# Substitutions in an antibody Fv against a threonine dehydratase

The target is threonine dehydratase from *Bacillus solimangrovi*, possibly a single domain of it.

Target sequence: MEYSLNCKNSALPCQVIVDEDNGRFMLRNADTSGEYFNSLEQMVLWIQENWHNEDFHDPAEFQQMCKALKGAVHL

Starting Fv, with VH and VL each numbered sequentially: VH: EVQLVESGGGLVQPGGSLRLSCAASEISIKNLGMRWVRQAPGKGLEWVSDINYFSDAWYADSVKGRFSISRDNSKNTMYLQMSDLRAEDTAVYYCARGGLVGPNGKEVWGQGTTVTVSS VL: DIQMTQSPASLSASVGDRVTISCQASQDIRNDLNWYQHKPGRAPKLLIFDASSLHTGVPSRFSGSGSGTHFTLTISSLQPEDIATYYCLQFYTFPLTFGGGTKVEIK

A model of the two together, with the target as the first chain:
């Protein structure tokens, strides 16, 4: 799964990469800095704390991504 | 300005232990991954360890089981606990912002601290 | 683990020369490769990220290309301040691995 979200005040998107087969859980902020995680669950927790609706031109797109990522967490 | 400052280097005997510190200023590390990289005399750069936001850690095979990376977000400081030190661990140790090193992300490194393992 | 092989290990060139440094990955790393410049007594400096993107403040004479397993760093017109050792780093997966470095000298 890969997502690209248009952020306010940046020409560059936020990006999310979920590659479970290779254990790659990564994201990039609009300043292109990024983070890795051990799991999708950790990535979702990080996004919830650090990304907010007001960061995005389309908050509904952001919420739809968050819902899709949470639905993919296997608990 | 954003700075990382390493400390705790020195001379230590083989089999000894040492704890390195990396103090950050003008940037909070609590939401960031952090990294240690070293360079032995006459050698290239070698990745040592990363720690993420949740304190999960990754290590180079050469240091697994001997080194432990940790963070104290209340002190805005990262640590590298080195145990069972060997001559090949002699190097300059740099701390740096970890994670995916983004193009405009505040690329920041410390100036390094020297560890010398010698009898 | 992913092995990164840099070549040449060292080179000498004149001011104004075009310099090319290569980096080979032992497996496909897509474009998850950075180039660093390292001068003695200083911290490493990011030049190129994601194989080909120029980091902020880096002179335009530096460029990167490649994807998959073969990557190059090019200095279009070598300057005296470019004397350094250059490293590639893959960040596709842990453990992260540097290339062995390429030492660039004048003359």
């Amino acid at each position: 799964m890969e997502y690209s979200l248009n952020c306010k005040n940046s020409a560059l998107p936020c990006q999310v990469i979920v590659d479970e087969d290779n254990g790659r859980f990564m994201l990039r902020n609009a300043d292109t800095s990024g983070e890795y995680f051990n799991s999708l669950e950790q990535m979702v927790l990080w996004i919830q704390e650090n990304w907010h609706n007001e960061d995005f031109h389309d908050p509904a797109e952001f919420q739809q991504m968050c819902k899709a990522l949470k639905g993919a967490v296997h608990l | 300005e954003v700075q990382l400052v390493e400390s705790g280097g020195g001379l230590v005997q083989p089999g000894g232990s040492l704890r390195l510190s990396c103090a950050a200023s003008e940037i909070s590390i609590k939401n960031l991954g952090m990294r240690w990289v070293r360079q032995a005399p006459g050698k290239g750069l070698e990745w040592v360890s990363d720690i993420n936001y949740f304190s999960d850690a990754w290590y180079a095979d050469s240091v697994k089981g001997r080194f432990s990376i940790s963070r104290d977000n209340s002190k805005n400081t990262m640590y590298l606990q080195m145990s069972d030190l060997r001559a090949e661990d002699t190097a300059v140790y740099y701390c740096a912002r970890g994670g995916l090193v983004g193009p405009n992300g505040k690329e920041v490194w410390g100036q390094g601290t020297t560890v010398t393992v010698s009898s | 683990d992913i092995q990164m092989t840099q070549s040449p290990a060292s080179l000498s060139a004149s001011v104004g020369d075009r310099v090319t440094i290569s980096c080979q990955a032992s497996q496909d790393i897509r474009n998850d490769l950075n180039w660093y410049q390292h001068k003695p007594g200083r911290a490493p400096k990011l030049l190129i990220f994601d194989a080909s993107s120029l980091h902020t403040g880096v002179p335009s004479r530096f460029s990167g290309s490649g994807s998959g397993t073969h990557f190059t760093l090019t200095i279009s017109s070598l300057q005296p301040e470019d004397i350094a050792t250059y490293y590639c780093l893959q960040f596709y997966t842990f453990p992260l691995t540097f290339g062995g470095g390429t030492k660039v000298e004048i003359k």

All structures and binding outcomes here are computed, and none has been checked by experiment.

## 1. VH N52L

VH N52, in CDR-H2, only grazes target Y36, F37, N38 and Q42. If N52L is tested, it should come out far ahead of the starting design, and it becomes the running best. The leucine packs against target Y36. In this setting, a nonpolar contact with the ring probably offers more than a loosely engaged amide.

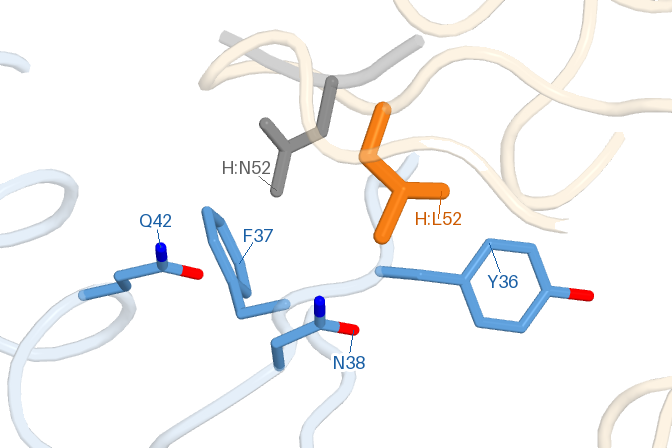
VH N52L beside target Y36, F37, N38 and Q42, with the old side chain gray, the new one orange and target residues blue. Dashes in these pictures mark polar contacts in a single prediction; the discussion ignores those that don't recur across predictions.

## 2. VH L52V, Y53F, F54L and G99Y

In CDR-H2, L52 rests on target Y36, Y53 on target E35, F37 and W46, and F54 on target F37, Q42, L45 and W46. G99, in CDR-H3, skims target G34 through Y36. Against the running best, this mutant likely loses heavily on binding and is dropped. No reliable bound structure emerges. Trimming CDR-H2 while enlarging a glycine may spoil the fit, but no single substitution can be blamed.

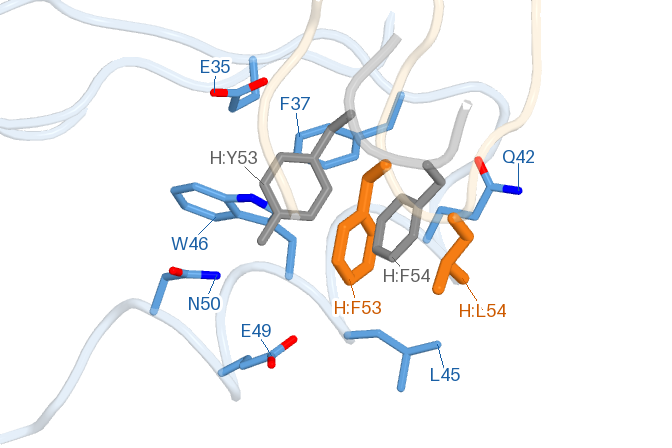
VH Y53F and F54L near target F37, Q42, L45 and W46.

## 3. VH D56T

VH D56, in CDR-H2, lies against target N38 and hydrogen-bonds to target Q42. D56T, compared with the running best, is predicted to reduce affinity and is not kept. Threonine retains the N38 contact but misses the Q42 bond, and VH F54 slips off target F37 and W46. New polar contacts from VH K30 and N31 to target W46, E49 and N50 apparently do not compensate in this background.

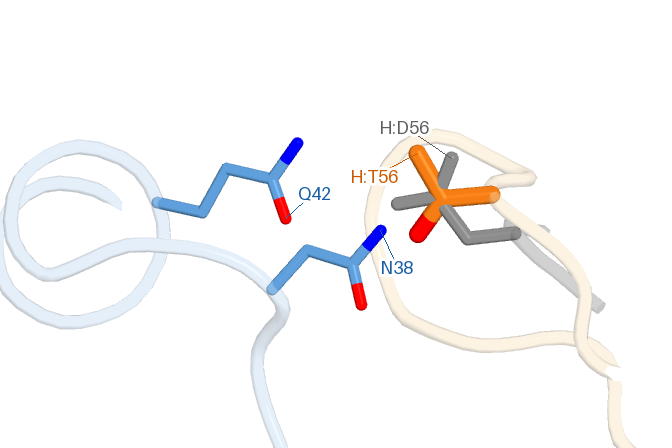
VH D56T with target N38 and Q42.

## 4. VL D32Y

VL D32, in CDR-L1, forms a salt bridge with target R24. The short version for D32Y: likely much worse binding, so the running best stands. The mutant has no dependable placement on the target. One possibility is that losing the acid leaves VL R30 facing the like charge of target R24 with nothing to offset it.

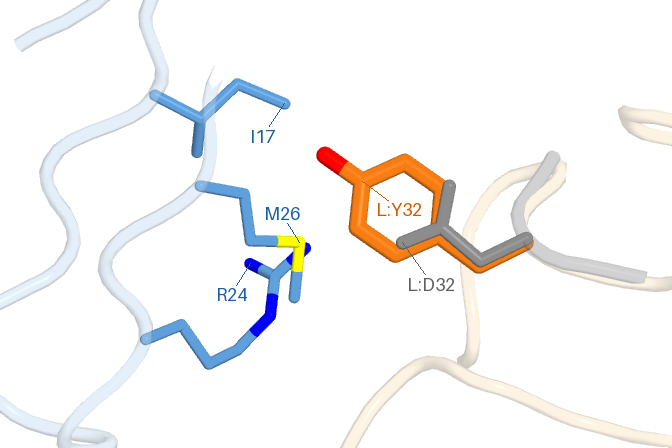
VL D32Y, overlaid on the earlier design's pose, near target I17, R24 and M26.

## 5. VH L32I, L52G and Y53F with VL D32P

VH L32, in CDR-H1, brushes target E35. VH L52 packs on target Y36, VH Y53 meets target E35, F37 and W46, and VL D32 pairs with target R24. This mutant shows sharply reduced predicted binding and is discarded. Its position on the target is uncertain. Glycine and proline remove interacting side chains and alter loop flexibility, either of which could contribute.

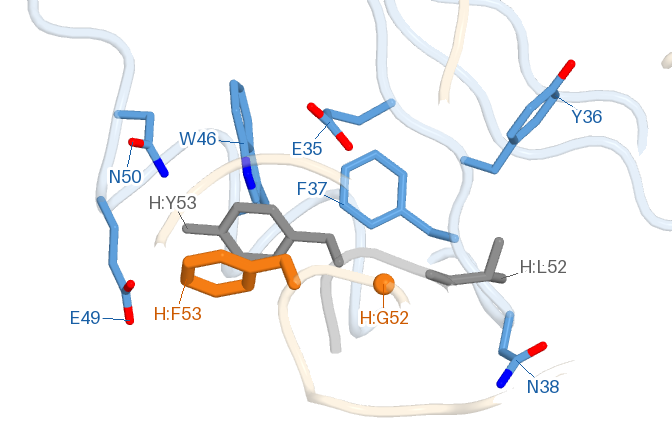
VH Y53F and L52G near target E35, Y36, F37 and W46.

## 6. VL F91N

VL F91, in CDR-L3, hydrogen-bonds to target Y36 through its backbone. If F91N is tested, it should fall far behind the running best, so phenylalanine stays. The backbone bond survives, while VH F54 loses contact with target W46. The ring may support the surrounding loops, a role that its direct target contact would not reveal.

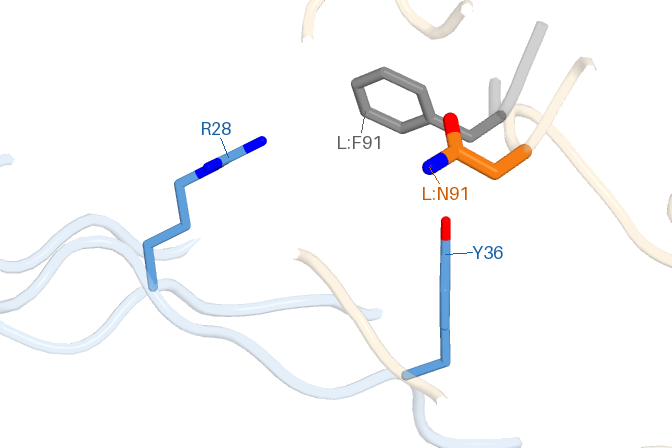
VL F91N with target R28 and Y36.

## 7. VH L52N and G102P with VL R30H and D32Y

VH L52 packs on target Y36, and VH G102, in CDR-H3, hardly reaches target T32. VL R30 forms a salt bridge with target E2 but sits near target R24, the partner of VL D32. Against the running best, this mutant likely wins on binding, and all four substitutions carry forward.

The restored VH N52 hydrogen-bonds to the backbone of target Y36, VL Y32 packs on target M26, and VL H30 has no persistent contact. VH P102 remains marginal to target T32. VH W58 gains packing on target Y36 and F37, and VH L100 on target E35. Meanwhile VH G33 and R97 release target E35, and VH P103 leaves target T32.

D32Y fared badly alone, so context matters. Removing VL R30 may make the neighboring acid dispensable, and proline may stiffen CDR-H3, but neither effect is isolated.

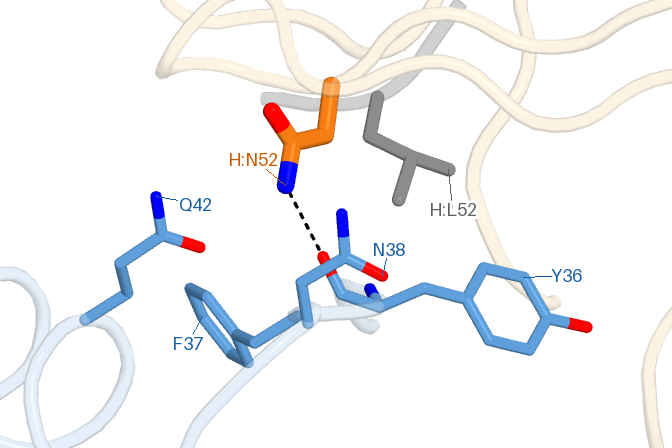
VH L52N with target Y36, F37, N38 and Q42.

## 8. VH D56T

VH D56 still contacts target N38 and hydrogen-bonds to target Q42. D56T, compared with the current running best, is predicted to enhance affinity and is adopted. This time threonine keeps both interactions, and VH N52 adds its own bond to Q42. In mutant 3, position 52 held leucine, whose side chain cannot do that. Threonine's value therefore seems to depend on its neighbors.

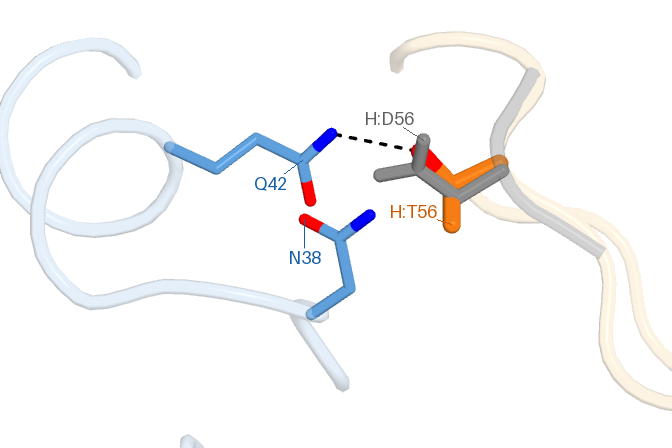
VH D56T beside target N38 and Q42.

## 9. VL T93D

VL T93, in CDR-L3, leans against target R24. The short version for T93D: likely no real change in binding, and threonine is retained. Aspartate packs on R24 too, without forming a salt bridge. Placing opposite charges close together need not produce a useful pair.

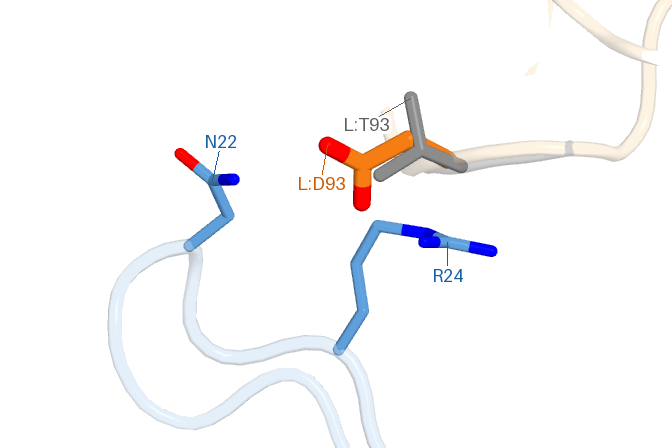
VL T93D near target N22 and R24.

## 10. VL F91V

VL F91 continues to meet target Y36 through a backbone hydrogen bond. The F91V mutant shows greatly reduced predicted binding and is set aside. The bond persists, so the contacts do not explain the drop. Since both asparagine and nonpolar valine do poorly, the ring's size or shape probably matters.

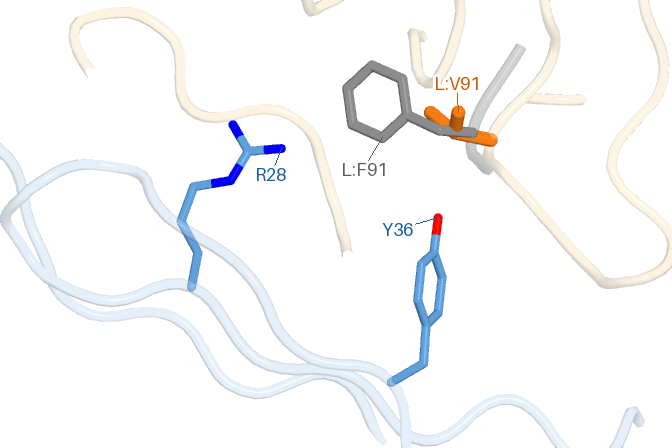
VL F91V with target R28 and Y36.

## 11. VL F49N

VL F49, a framework residue just before CDR-L2, packs on target T32. If F49N is tested, it should come out behind the running best, which stays unchanged. Asparagine makes no lasting target contact. VH P103 also leaves target D31 and S33, although VH P102 picks up S33. The phenylalanine may both cover T32 and help position CDR-H3.

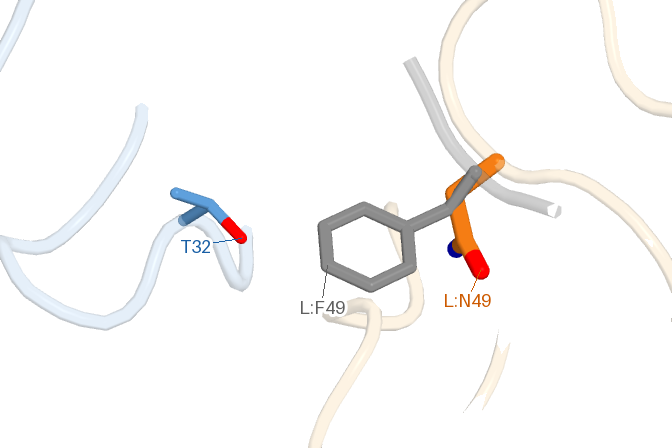
VL F49N beside target T32.

## 12. VL D50S

VL D50, in CDR-L2, makes a salt bridge with target R28. Against the running best, D50S likely loses by a wide margin on binding and is not carried forward. Serine still hydrogen-bonds to R28, but a neutral hydroxyl cannot balance the arginine's charge. That charge pairing appears to be the valuable part.

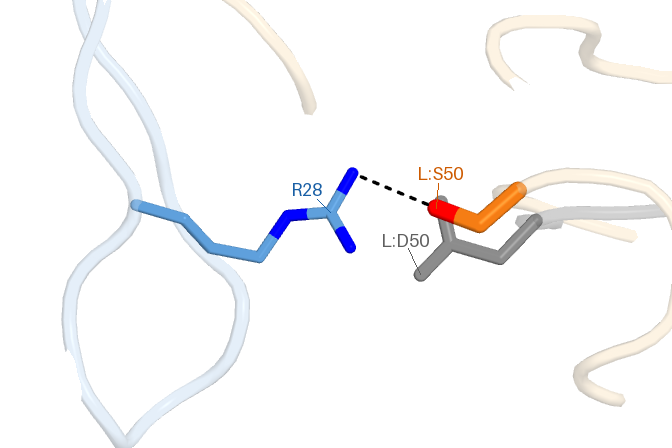
VL D50S with target R28.

## 13. VH F54Y

VH F54 nestles among target F37, Q42, L45 and W46. F54Y, compared with the running best, is predicted to reduce affinity severely and is rejected. Tyrosine keeps the F37 and Q42 contacts and hydrogen-bonds to target E49 and the backbone of target W46, but no longer packs on L45 or W46. Accommodating the hydroxyl probably shifts the ring away from nonpolar packing worth more than the new bonds.

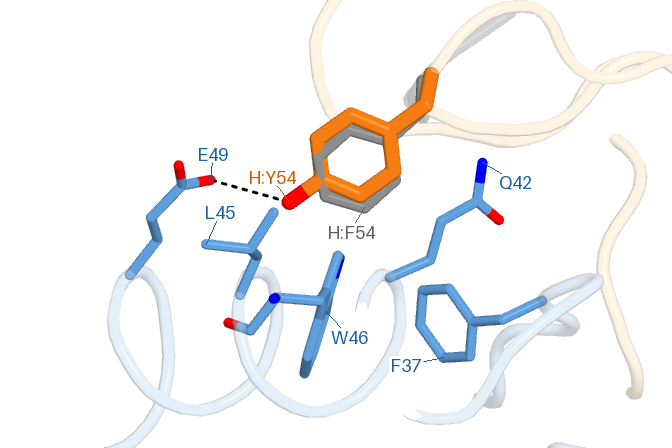
VH F54Y among target F37, Q42, L45, W46 and E49.

## 14. VH L100Q

VH L100, in CDR-H3, lies across target M26, R28, G34, E35 and Y36 and shares a backbone hydrogen bond with G34. The short version for L100Q: likely about the same binding, so leucine remains. Glutamine still packs on M26, G34 and Y36, and it hydrogen-bonds to R28 and the backbone of target L27. These gains plausibly offset the lost packing and G34 bond.

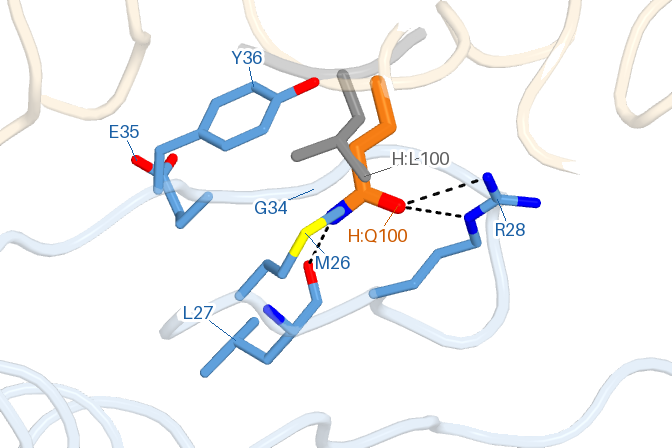
VH L100Q with target M26, L27, R28, G34 and Y36.

## 15. VH G33K

VH G33, in CDR-H1, makes only glancing contact with target E35. The G33K mutant shows far weaker predicted binding and is not kept. No convincing bound arrangement is found. Although lysine could in principle pair with E35, there may be no room for a long side chain here.

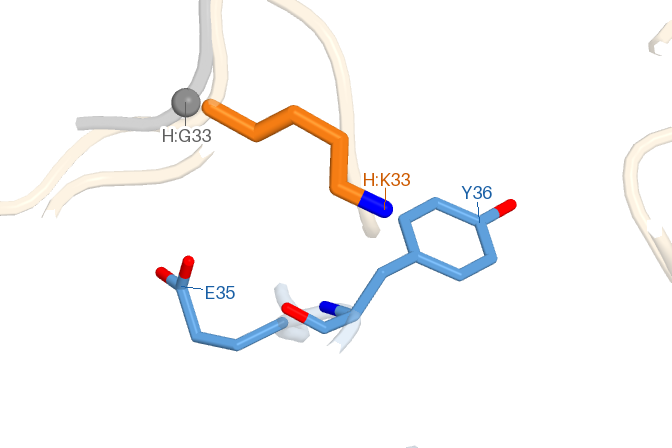
VH G33K, superimposed on the earlier design's pose, near target E35 and Y36.

## 16. VH F54H, T56Q, L100Y and V101Y

In CDR-H2, F54 packs on target F37, Q42, L45 and W46, while T56 engages target N38 and Q42. In CDR-H3, L100 covers the patch around target M26 and Y36, V101 touches target T32, and their backbones bond to target G34 and S33, respectively. If this mutant is tested, it should trail the running best badly, and it is dropped. Its pose is unresolved. Added polarity at 54 or crowding by the tyrosines could be responsible, but the effects cannot be separated.

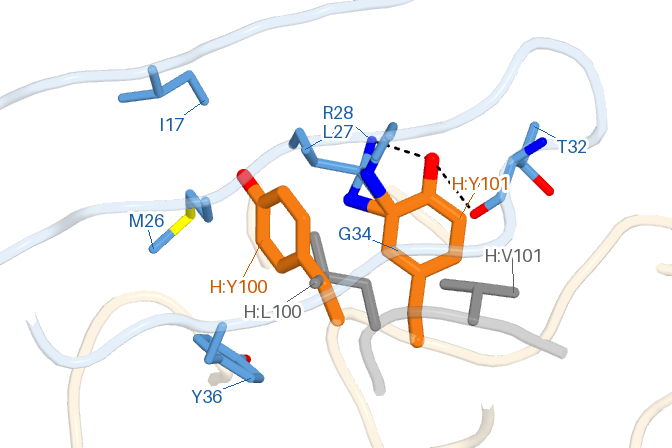
VH L100Y and V101Y near target M26, R28, T32, G34 and Y36.

## The overall best design

Mutant 8 is the overall best, with a confidently modeled interface and far better predicted binding than the start. It carries VH D56T and G102P and VL R30H and D32Y, with VH position 52 back at asparagine.

Final sequence: VH: EVQLVESGGGLVQPGGSLRLSCAASEISIKNLGMRWVRQAPGKGLEWVSDINYFSTAWYADSVKGRFSISRDNSKNTMYLQMSDLRAEDTAVYYCARGGLVPPNGKEVWGQGTTVTVSS VL: DIQMTQSPASLSASVGDRVTISCQASQDIHNYLNWYQHKPGRAPKLLIFDASSLHTGVPSRFSGSGSGTHFTLTISSLQPEDIATYYCLQFYTFPLTFGGGTKVEIK

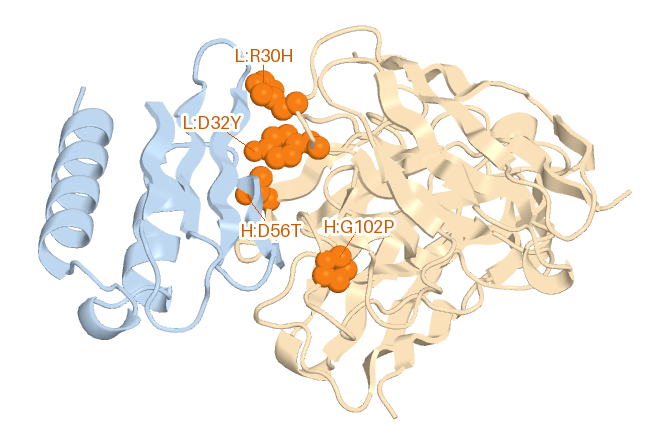
The final complex, with the target pale blue, the Fv pale orange and side chains that differ from the start as orange spheres.

## What this target wants from a binder

The predictions favor phenylalanine at VH 54 against target F37, Q42, L45 and W46, and an acid at VL 50 opposite target R28. They also favor phenylalanine at VL 49, over target T32, and at VL 91, where its role may be structural. VH Y53 on target W46 and E49, VH W58 and VL F94 on target Y36, and VL Y92 on target R24 add aromatic contacts, though none was varied alone.

Around target Y36, N38 and Q42, the favored pair is VH N52 with T56, both able to hydrogen-bond. VH 100 accepts leucine or glutamine across target M26, G34 and Y36, and VL 93 accepts threonine or aspartate. VL Y32 on target M26 is favored only alongside the other substitutions of mutant 7.

The models argue against adding a hydroxyl at VH 54, neutralizing VL 50, shrinking VL 49 or 91, or placing lysine at VH 33. They also caution against assuming that a substitution will behave the same once its neighbors change.